# Tuning a nanobody against a DUF2190 domain-containing protein

A single tryptophan stood out at the binding site on the target, a DUF2190 domain-containing protein. The site also offered a strand rich in valine and isoleucine, along with several lysines and an aspartate.

Target sequence: MAKNYYQDGNTMDWHNGTTKAVLSGQPVIVGAIIGIAQHDVAVDSDGELMMTGVFVLPKVAGETWQRGARLWLTKDGKLTSSQKDGTDDNALAGTAWITTNPNDPEGRVRLGF

Starting nanobody: QVQLVESGGGLAKPGGSLRLSCVATGTIYDIIVMGWYRQAPGKDRELVAEILKSGSTYYADSVKGRFTISRDDAKNAVYLQMSDLKSEDTAVYYCNILDRLLSRGYITFSSYWGQGTRVTVSS

Folding the sequences together gives this model.
């Protein structure tokens, strides 16, 4: 094992400093990337964000993309194939798991890569 | 807890009109997206229309020119004015909101769905 190994990186420790319980499956933007709450995390409590896996998230209306496209999460909480929203960067989500149609309510994203 | 209550569904004849309403109540921070979806028997749920907090709208091609979405942020409400109804519009209609919570170092989102209101268009 490499001497600089720290952990597998499948989860990230997270403190819910928000004013509301964060429920299992909710996306959380952390800096420039996203994670998915593994379990319900009460206000002022610690929990874990899943940083790997394939998740179902809302998608930007009217967008289409092919399986394998790079995906981001907008500041409105929707999957997009656009890295930018005007002058702002969207958070990196990962890779499209399926091809989507314009009126699909959701996409599937593999987190990270 | 957040609850969405739809109303305004029912039976209509082809060419008729209905107006759907959805009101969100409970602990809500910033509703950035409001939308209407529908699910016909044996089909997948599909987006009908959505409206962003900016006022920008999207409509599915099948309803363009016939349906109009609007929102009232003071009431946390979203509306769908349906005109020139067709039998193909028969479905259960669901409202959806995407609520954004900004906190120090984090942004998270909660999606809420109503229980649905049935629209039936038949001769």
């Amino acid at each position: 094992m490499a001497k600089n190994y720290y952990q597998d990186g499948n989860t990230m420790d997270w403190h819910n400093g928000t004013t509301k319980a964060v429920l299992s499956g909710q996306p959380v933007i952390v800096g420039a990337i996203i994670g998915i709450a593994q379990h319900d995390v009460a206000v002022d409590s610690d929990g874990e964000l899943m940083m790997t896996g394939v998740f179902v998230l809302p998608k930007v209306a009217g967008e289409t993309w092919q399986r394998g496209a790079r995906l981001w999460l907008t500041k409105d909480g929707k999957l997009t194939s656009s890295q930018k929203d005007g002058t702002d960067d969207n958070a990196l989500a990962g890779t499209a798991w399926i091809t989507t149609n314009p009126n699909d309510p959701e996409g599937r994203v593999r987190l990270g890569f | 807890q957040v609850q969405l209550v739809e109303s305004g569904g029912g039976l209509a004849k082809p060419g008729g009109s209905l107006r759907l309403s959805c009101v969100a109540t409970g602990t809500i921070y910033d509703i950035i997206v409001m939308g209407w979806y529908r699910q016909a028997p044996g089909k997948d749920r599909e987006l009908v229309a959505e409206i962003l907090k900016s006022g920008s709208t999207y409509y599915a091609d099948s309803v363009k020119g016939r349906f109009t979405i609007s929102r009232d942020d003071a009431k946390n409400a979203v509306y769908l004015q349906m005109s020139d109804l067709k039998s193909e519009d028969t479905a259960v209609y669901y409202c959806n909101i995407l609520d954004r919570l900004l906190s120090r170092g984090y942004i998270t989102f909660s999606s809420y769905w109503g229980q649905g209101t049935r629209v039936t268009v038949s001769s």

All structures and effects on binding were computed by building and scoring model interfaces, and none was measured. Numbering runs sequentially along each chain, not by an antibody scheme. Each round mutated the best design so far, called the parent sequence, and was compared with it.

## Round 1: E50->G and Y58->T

In the binder's CDR2, E50 touched target A61 and formed a salt bridge with K78, while Y58 lay against target A61 and G62 and hydrogen-bonded to N103. The double mutation was predicted to be strongly deleterious. No reliable binding pose emerged, perhaps because the shorter side chains gave up those contacts, though the two effects could not be separated.

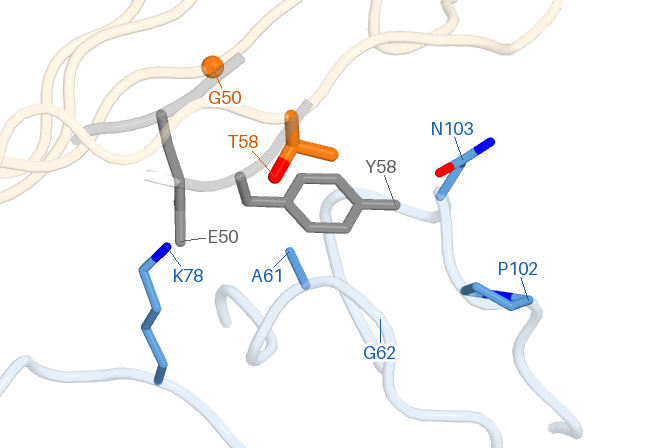
E50->G and Y58->T near target A61, G62, K78 and N103, with old side chains gray, new ones orange and target residues blue. Only one of the repeated predictions is pictured each time, with dashes for its possible hydrogen bonds; the text counts only contacts that most of the models share.

## Round 2: T108->D

T108, in CDR3, rested on target V28. With aspartate there, the design scored far below the parent sequence. It could not be placed with confidence, plausibly because burying a charge against valine is costly.

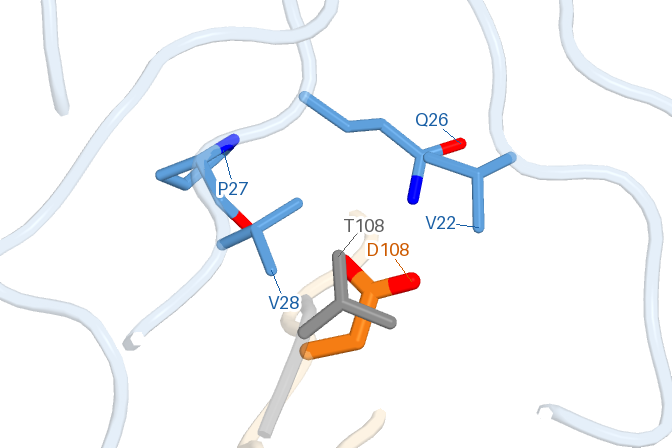
T108->D, laid onto the earlier design's pose, beside target V22, Q26 and V28.

## Round 3: I107->L

I107 of CDR3 packed against target I29, and their backbones shared a hydrogen bond. Leucine was predicted to be deleterious. It kept both interactions and also reached target K75, so the contacts did not explain the decline.

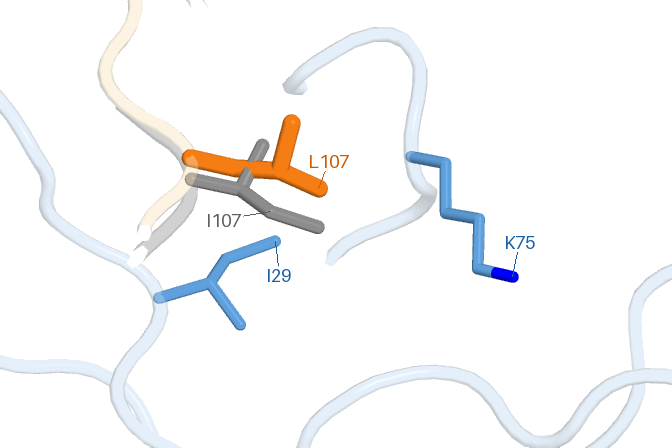
I107->L with target I29 and K75.

## Round 4: Y29->D

In CDR1, Y29 leaned on target K20. This mutation was predicted to be beneficial and entered the parent sequence. D29 formed a salt bridge with K20, suggesting that an opposite charge suited this lysine better than an aromatic ring did.

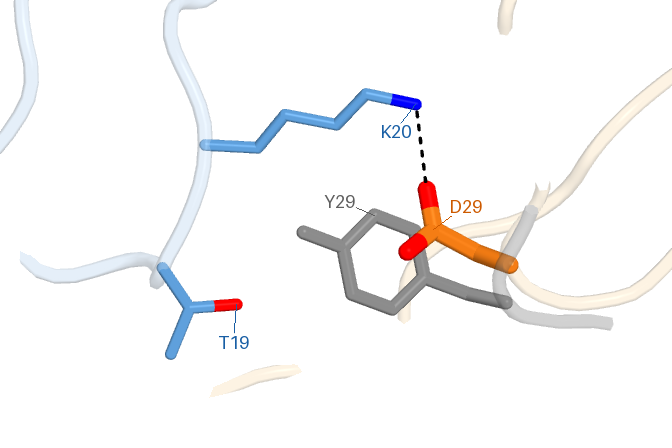
Y29->D beside target T19 and K20.

## Round 5: Y58->Q

Binder Y58, which touched target A61, G62 and N103, was now changed alone. The variant scored below the parent sequence. Glutamine retained only A61, although binder W113 gained a contact with target P105. Losing the ring's broad surface and the hydrogen bond to N103 probably outweighed that gain.

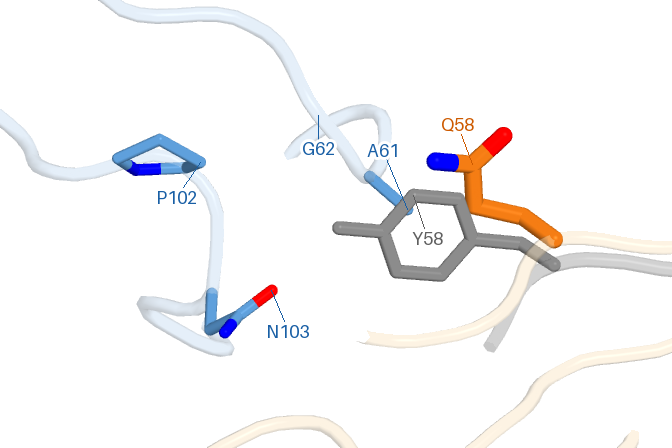
Y58->Q near target A61, G62 and N103.

## Round 6: E50->M

Methionine replaced binder E50, the neighbor of target A61 and salt-bridge partner of K78. The predicted effect was strongly deleterious, and the model found no dependable pose. Methionine is close to glutamate in size but uncharged, which pointed to the charge as the important feature.

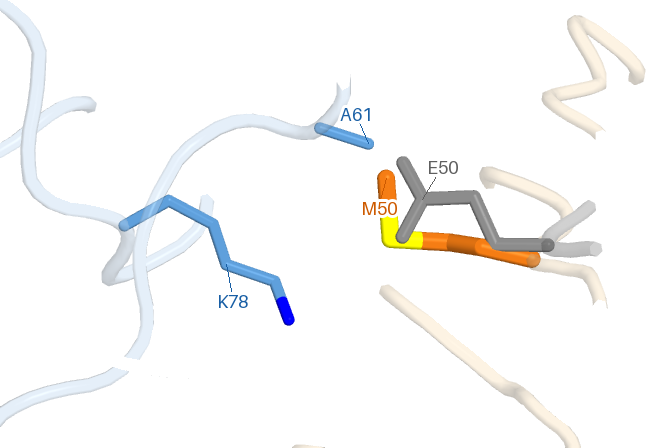
E50->M with target A61 and K78.

## Round 7: Y58->S and F109->W

F109 of CDR3 nestled among target P27, I29, L73, K75, D76 and G77, with its backbone hydrogen-bonded to Q26 and P27. Binder Y58 met target A61, G62 and N103. Together, the mutations scored far below the parent sequence and left the pose uncertain. Tryptophan may have crowded the pocket, or serine may have surrendered too much contact.

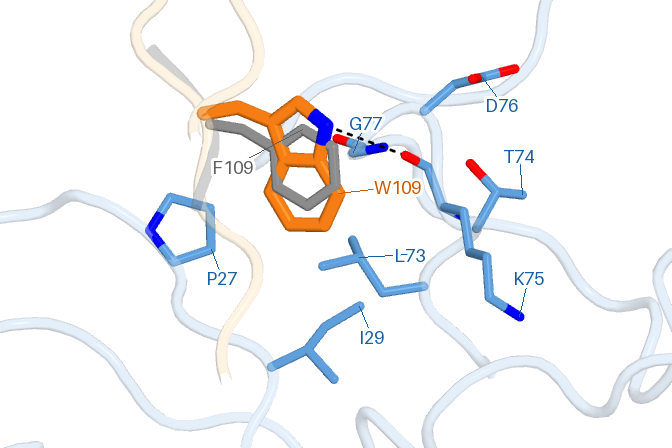
F109->W among target P27, I29, L73, K75, D76 and G77.

## Round 8: L101->Y and I107->K

Within CDR3, L101 touched target K20, and I107 held target I29 through both backbone and side chain. The pair was predicted to be highly deleterious. Yet those contacts survived, Y101 added target T18, and binder T108 gained a hydrogen bond to the backbone of target P27. Repulsion between K107 and target K75 was conceivable, but neither mutation was tested alone.

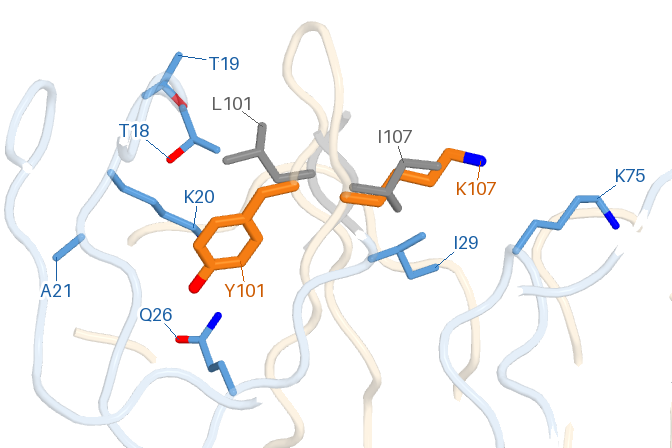
L101->Y and I107->K near target T18, K20, I29 and K75.

## Round 9: I32->V and I107->Y

I32 in CDR1 contacted target D76, while binder I107 still lay along target I29. This variant scored above the parent sequence, and both mutations were carried forward. The old contacts held, Y107 reached target K75, and binder V33 and L98 picked up target D76 and P58, respectively. Leucine at 107 had also reached K75, so that contact alone was an unlikely explanation, and the credit belonged to the pair.

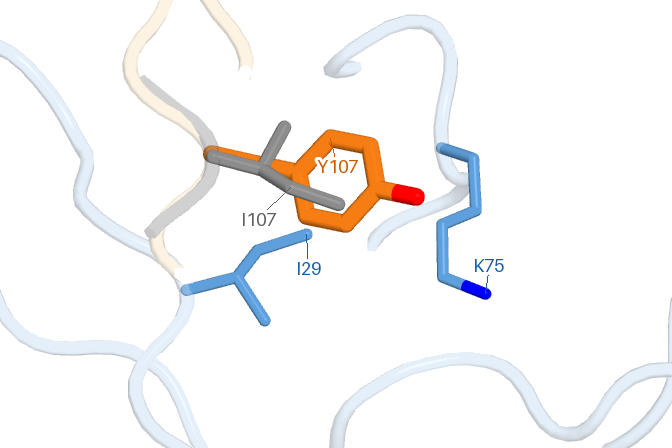
I107->Y with target I29 and K75.

## Round 10: E50->I and Y106->G

Binder E50 engaged target A61 and K78, and Y106 of CDR3 covered target W14, V28 and V30. A strongly deleterious effect was predicted, with no trustworthy pose. Losing the acid might have sufficed, as round 6 suggested, so the cost of removing the ring remained unknown.

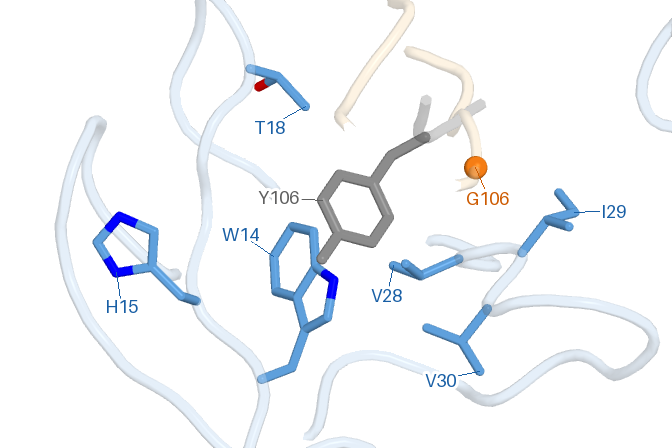
Y106->G beside target W14, V28 and V30.

## Round 11: G105->S and S110->T

In CDR3, G105 only grazed target I29, and S110 hydrogen-bonded to target Q26. The result scored below the parent sequence. Both new residues made the same contacts as the old ones, leaving the cause unclear.

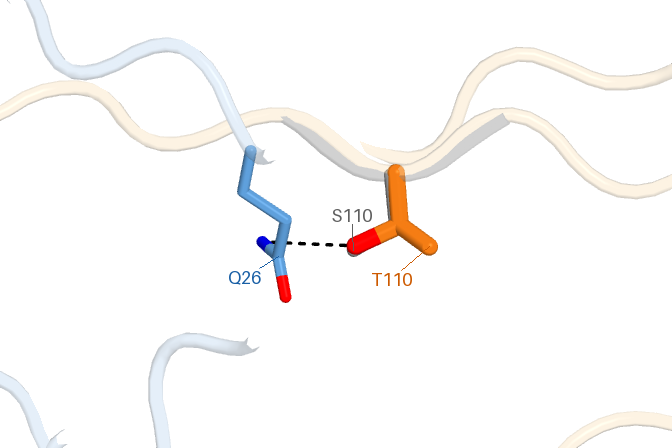
S110->T next to target Q26.

## Round 12: L52->I and S110->N

L52 of CDR2 made marginal contact with target D76, while binder S110 had its hydrogen bond to target Q26. Changing both was predicted to be deleterious. I52 made no consistent contact, N110 touched Q26 without the hydrogen bond, and binder F109 lost its backbone bond to target P27. The larger asparagine may have disturbed this stretch, though its effect was not isolated.

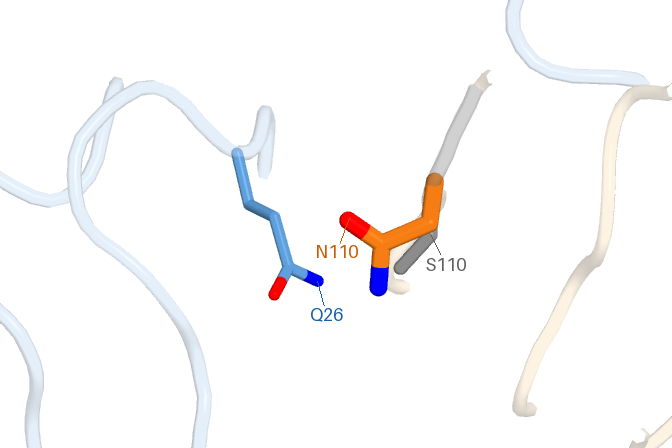
S110->N next to target Q26.

## Round 13: V32->P and L101->R

Binder V32 sat against target D76, and L101 now just brushed target T18, T19 and K20. This design scored far below the parent sequence. It adopted a different pose, with P32 on target L23 and R101 lacking a stable partner. Proline might have reshaped CDR1, or arginine might have been repelled by K20.

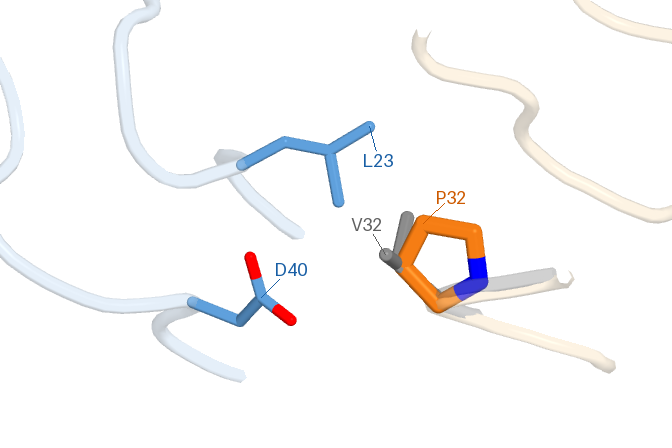
V32->P near target L23 and D40, with the old binder laid onto the new pose.

## Round 14: S103->P

S103 in CDR3 lay against target T18. Proline was predicted to be severely deleterious. It still touched T18, and binder L101 and T108 gained contacts, but binder R104 and F109 lost hydrogen bonds to the backbones of target G17 and P27, respectively. The rigid ring probably altered the loop's path.

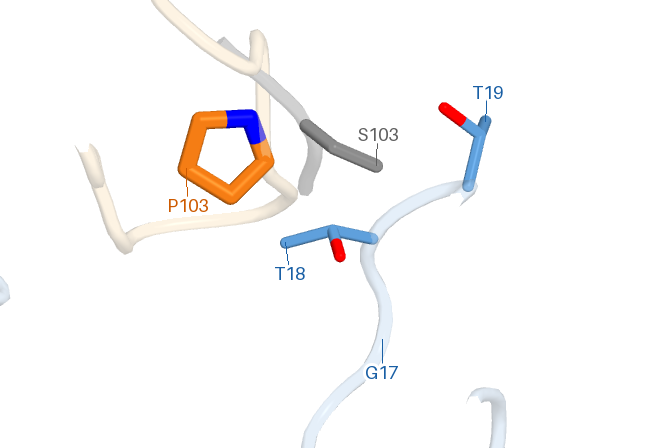
S103->P alongside target G17, T18 and T19.

## Round 15: T108->V

Binder T108 by now contacted target V22 and V28. Valine scored above threonine and joined the parent sequence. It kept both contacts and added target Q26, although binder T27 lost a backbone hydrogen bond to target K20 and binder Y106 left target V28. Exchanging a hydroxyl for a methyl likely suited this nonpolar patch, consistent with aspartate's poor showing in round 2.

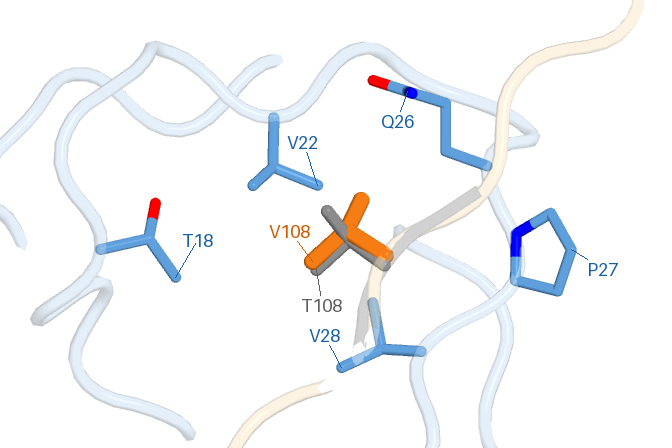
T108->V among target V22, Q26 and V28.

## Round 16: E50->D

This mutation shortened binder E50, which touched target A61 and paired with K78. It was predicted to be roughly neutral, and the parent sequence kept glutamate. Aspartate lost A61 but preserved the salt bridge, supporting the inference that charge mattered more than length.

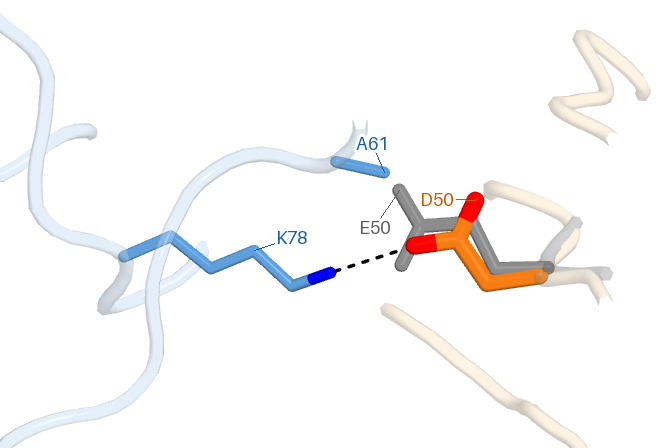
E50->D with target A61 and K78.

## Round 17: D29->S and L98->F

Binder D29 packed against target K20 and formed a salt bridge with it, while L98 of CDR3 touched target P58 and K78. The combination scored below the parent sequence. F98 kept leucine's partners, whereas S29 offered K20 only a hydrogen bond. The lost charge pair was a plausible cause, but phenylalanine's bulk could not be excluded.

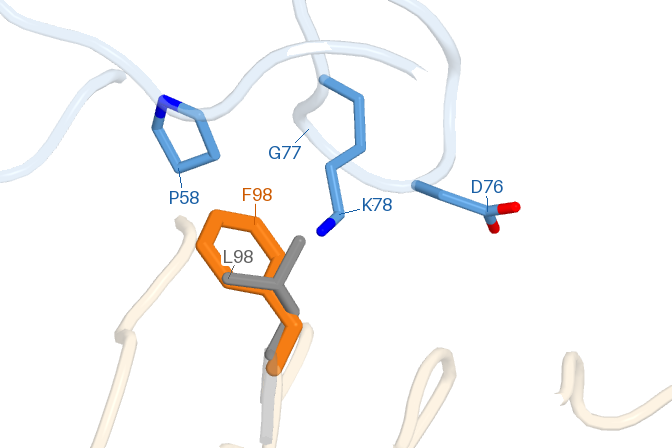
L98->F near target P58 and K78.

## The resulting design

The best design carried Y29->D, I32->V, I107->Y and T108->V. It scored far above the starting nanobody, and its interface was predicted with confidence.

Final sequence: QVQLVESGGGLAKPGGSLRLSCVATGTIDDIVVMGWYRQAPGKDRELVAEILKSGSTYYADSVKGRFTISRDDAKNAVYLQMSDLKSEDTAVYYCNILDRLLSRGYYVFSSYWGQGTRVTVSS

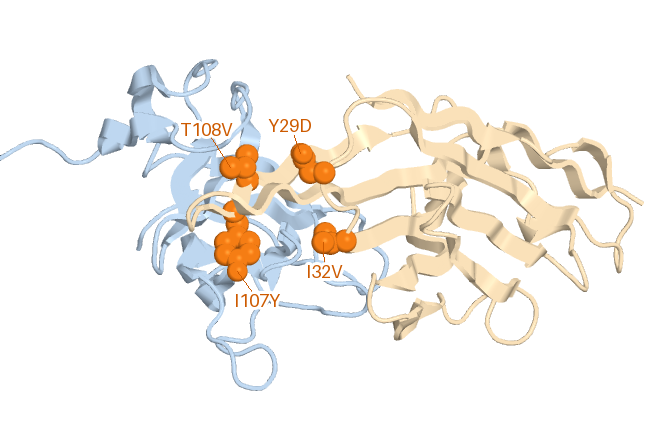
The whole final complex, with the target pale blue, the binder pale orange and side chains that differ from the start as orange spheres.

## What this target wants from a binder

The predictions favored a CDR3 running along the target strand from Q26 to V30, held by backbone hydrogen bonds from binder positions 107 and 109. They preferred nonpolar valine at 108 and retained phenylalanine in the pocket at 109, serine at 110 facing target Q26, and tyrosine at 106 against target W14. Those last three were only ever mutated in pairs, and tyrosine at 107 was favored together with valine at 32.

Around that core, the predictions favored acids opposite the target's lysines: aspartate at binder position 29 for K20, and glutamate or aspartate at 50 for K78. Tyrosine was preferred at binder position 58, where it combined packing with a hydrogen bond. The changes they disfavored most clearly were removing the charge at 50, placing an acid at 108 and introducing proline at 103, and even leucine at 107 carried a predicted cost.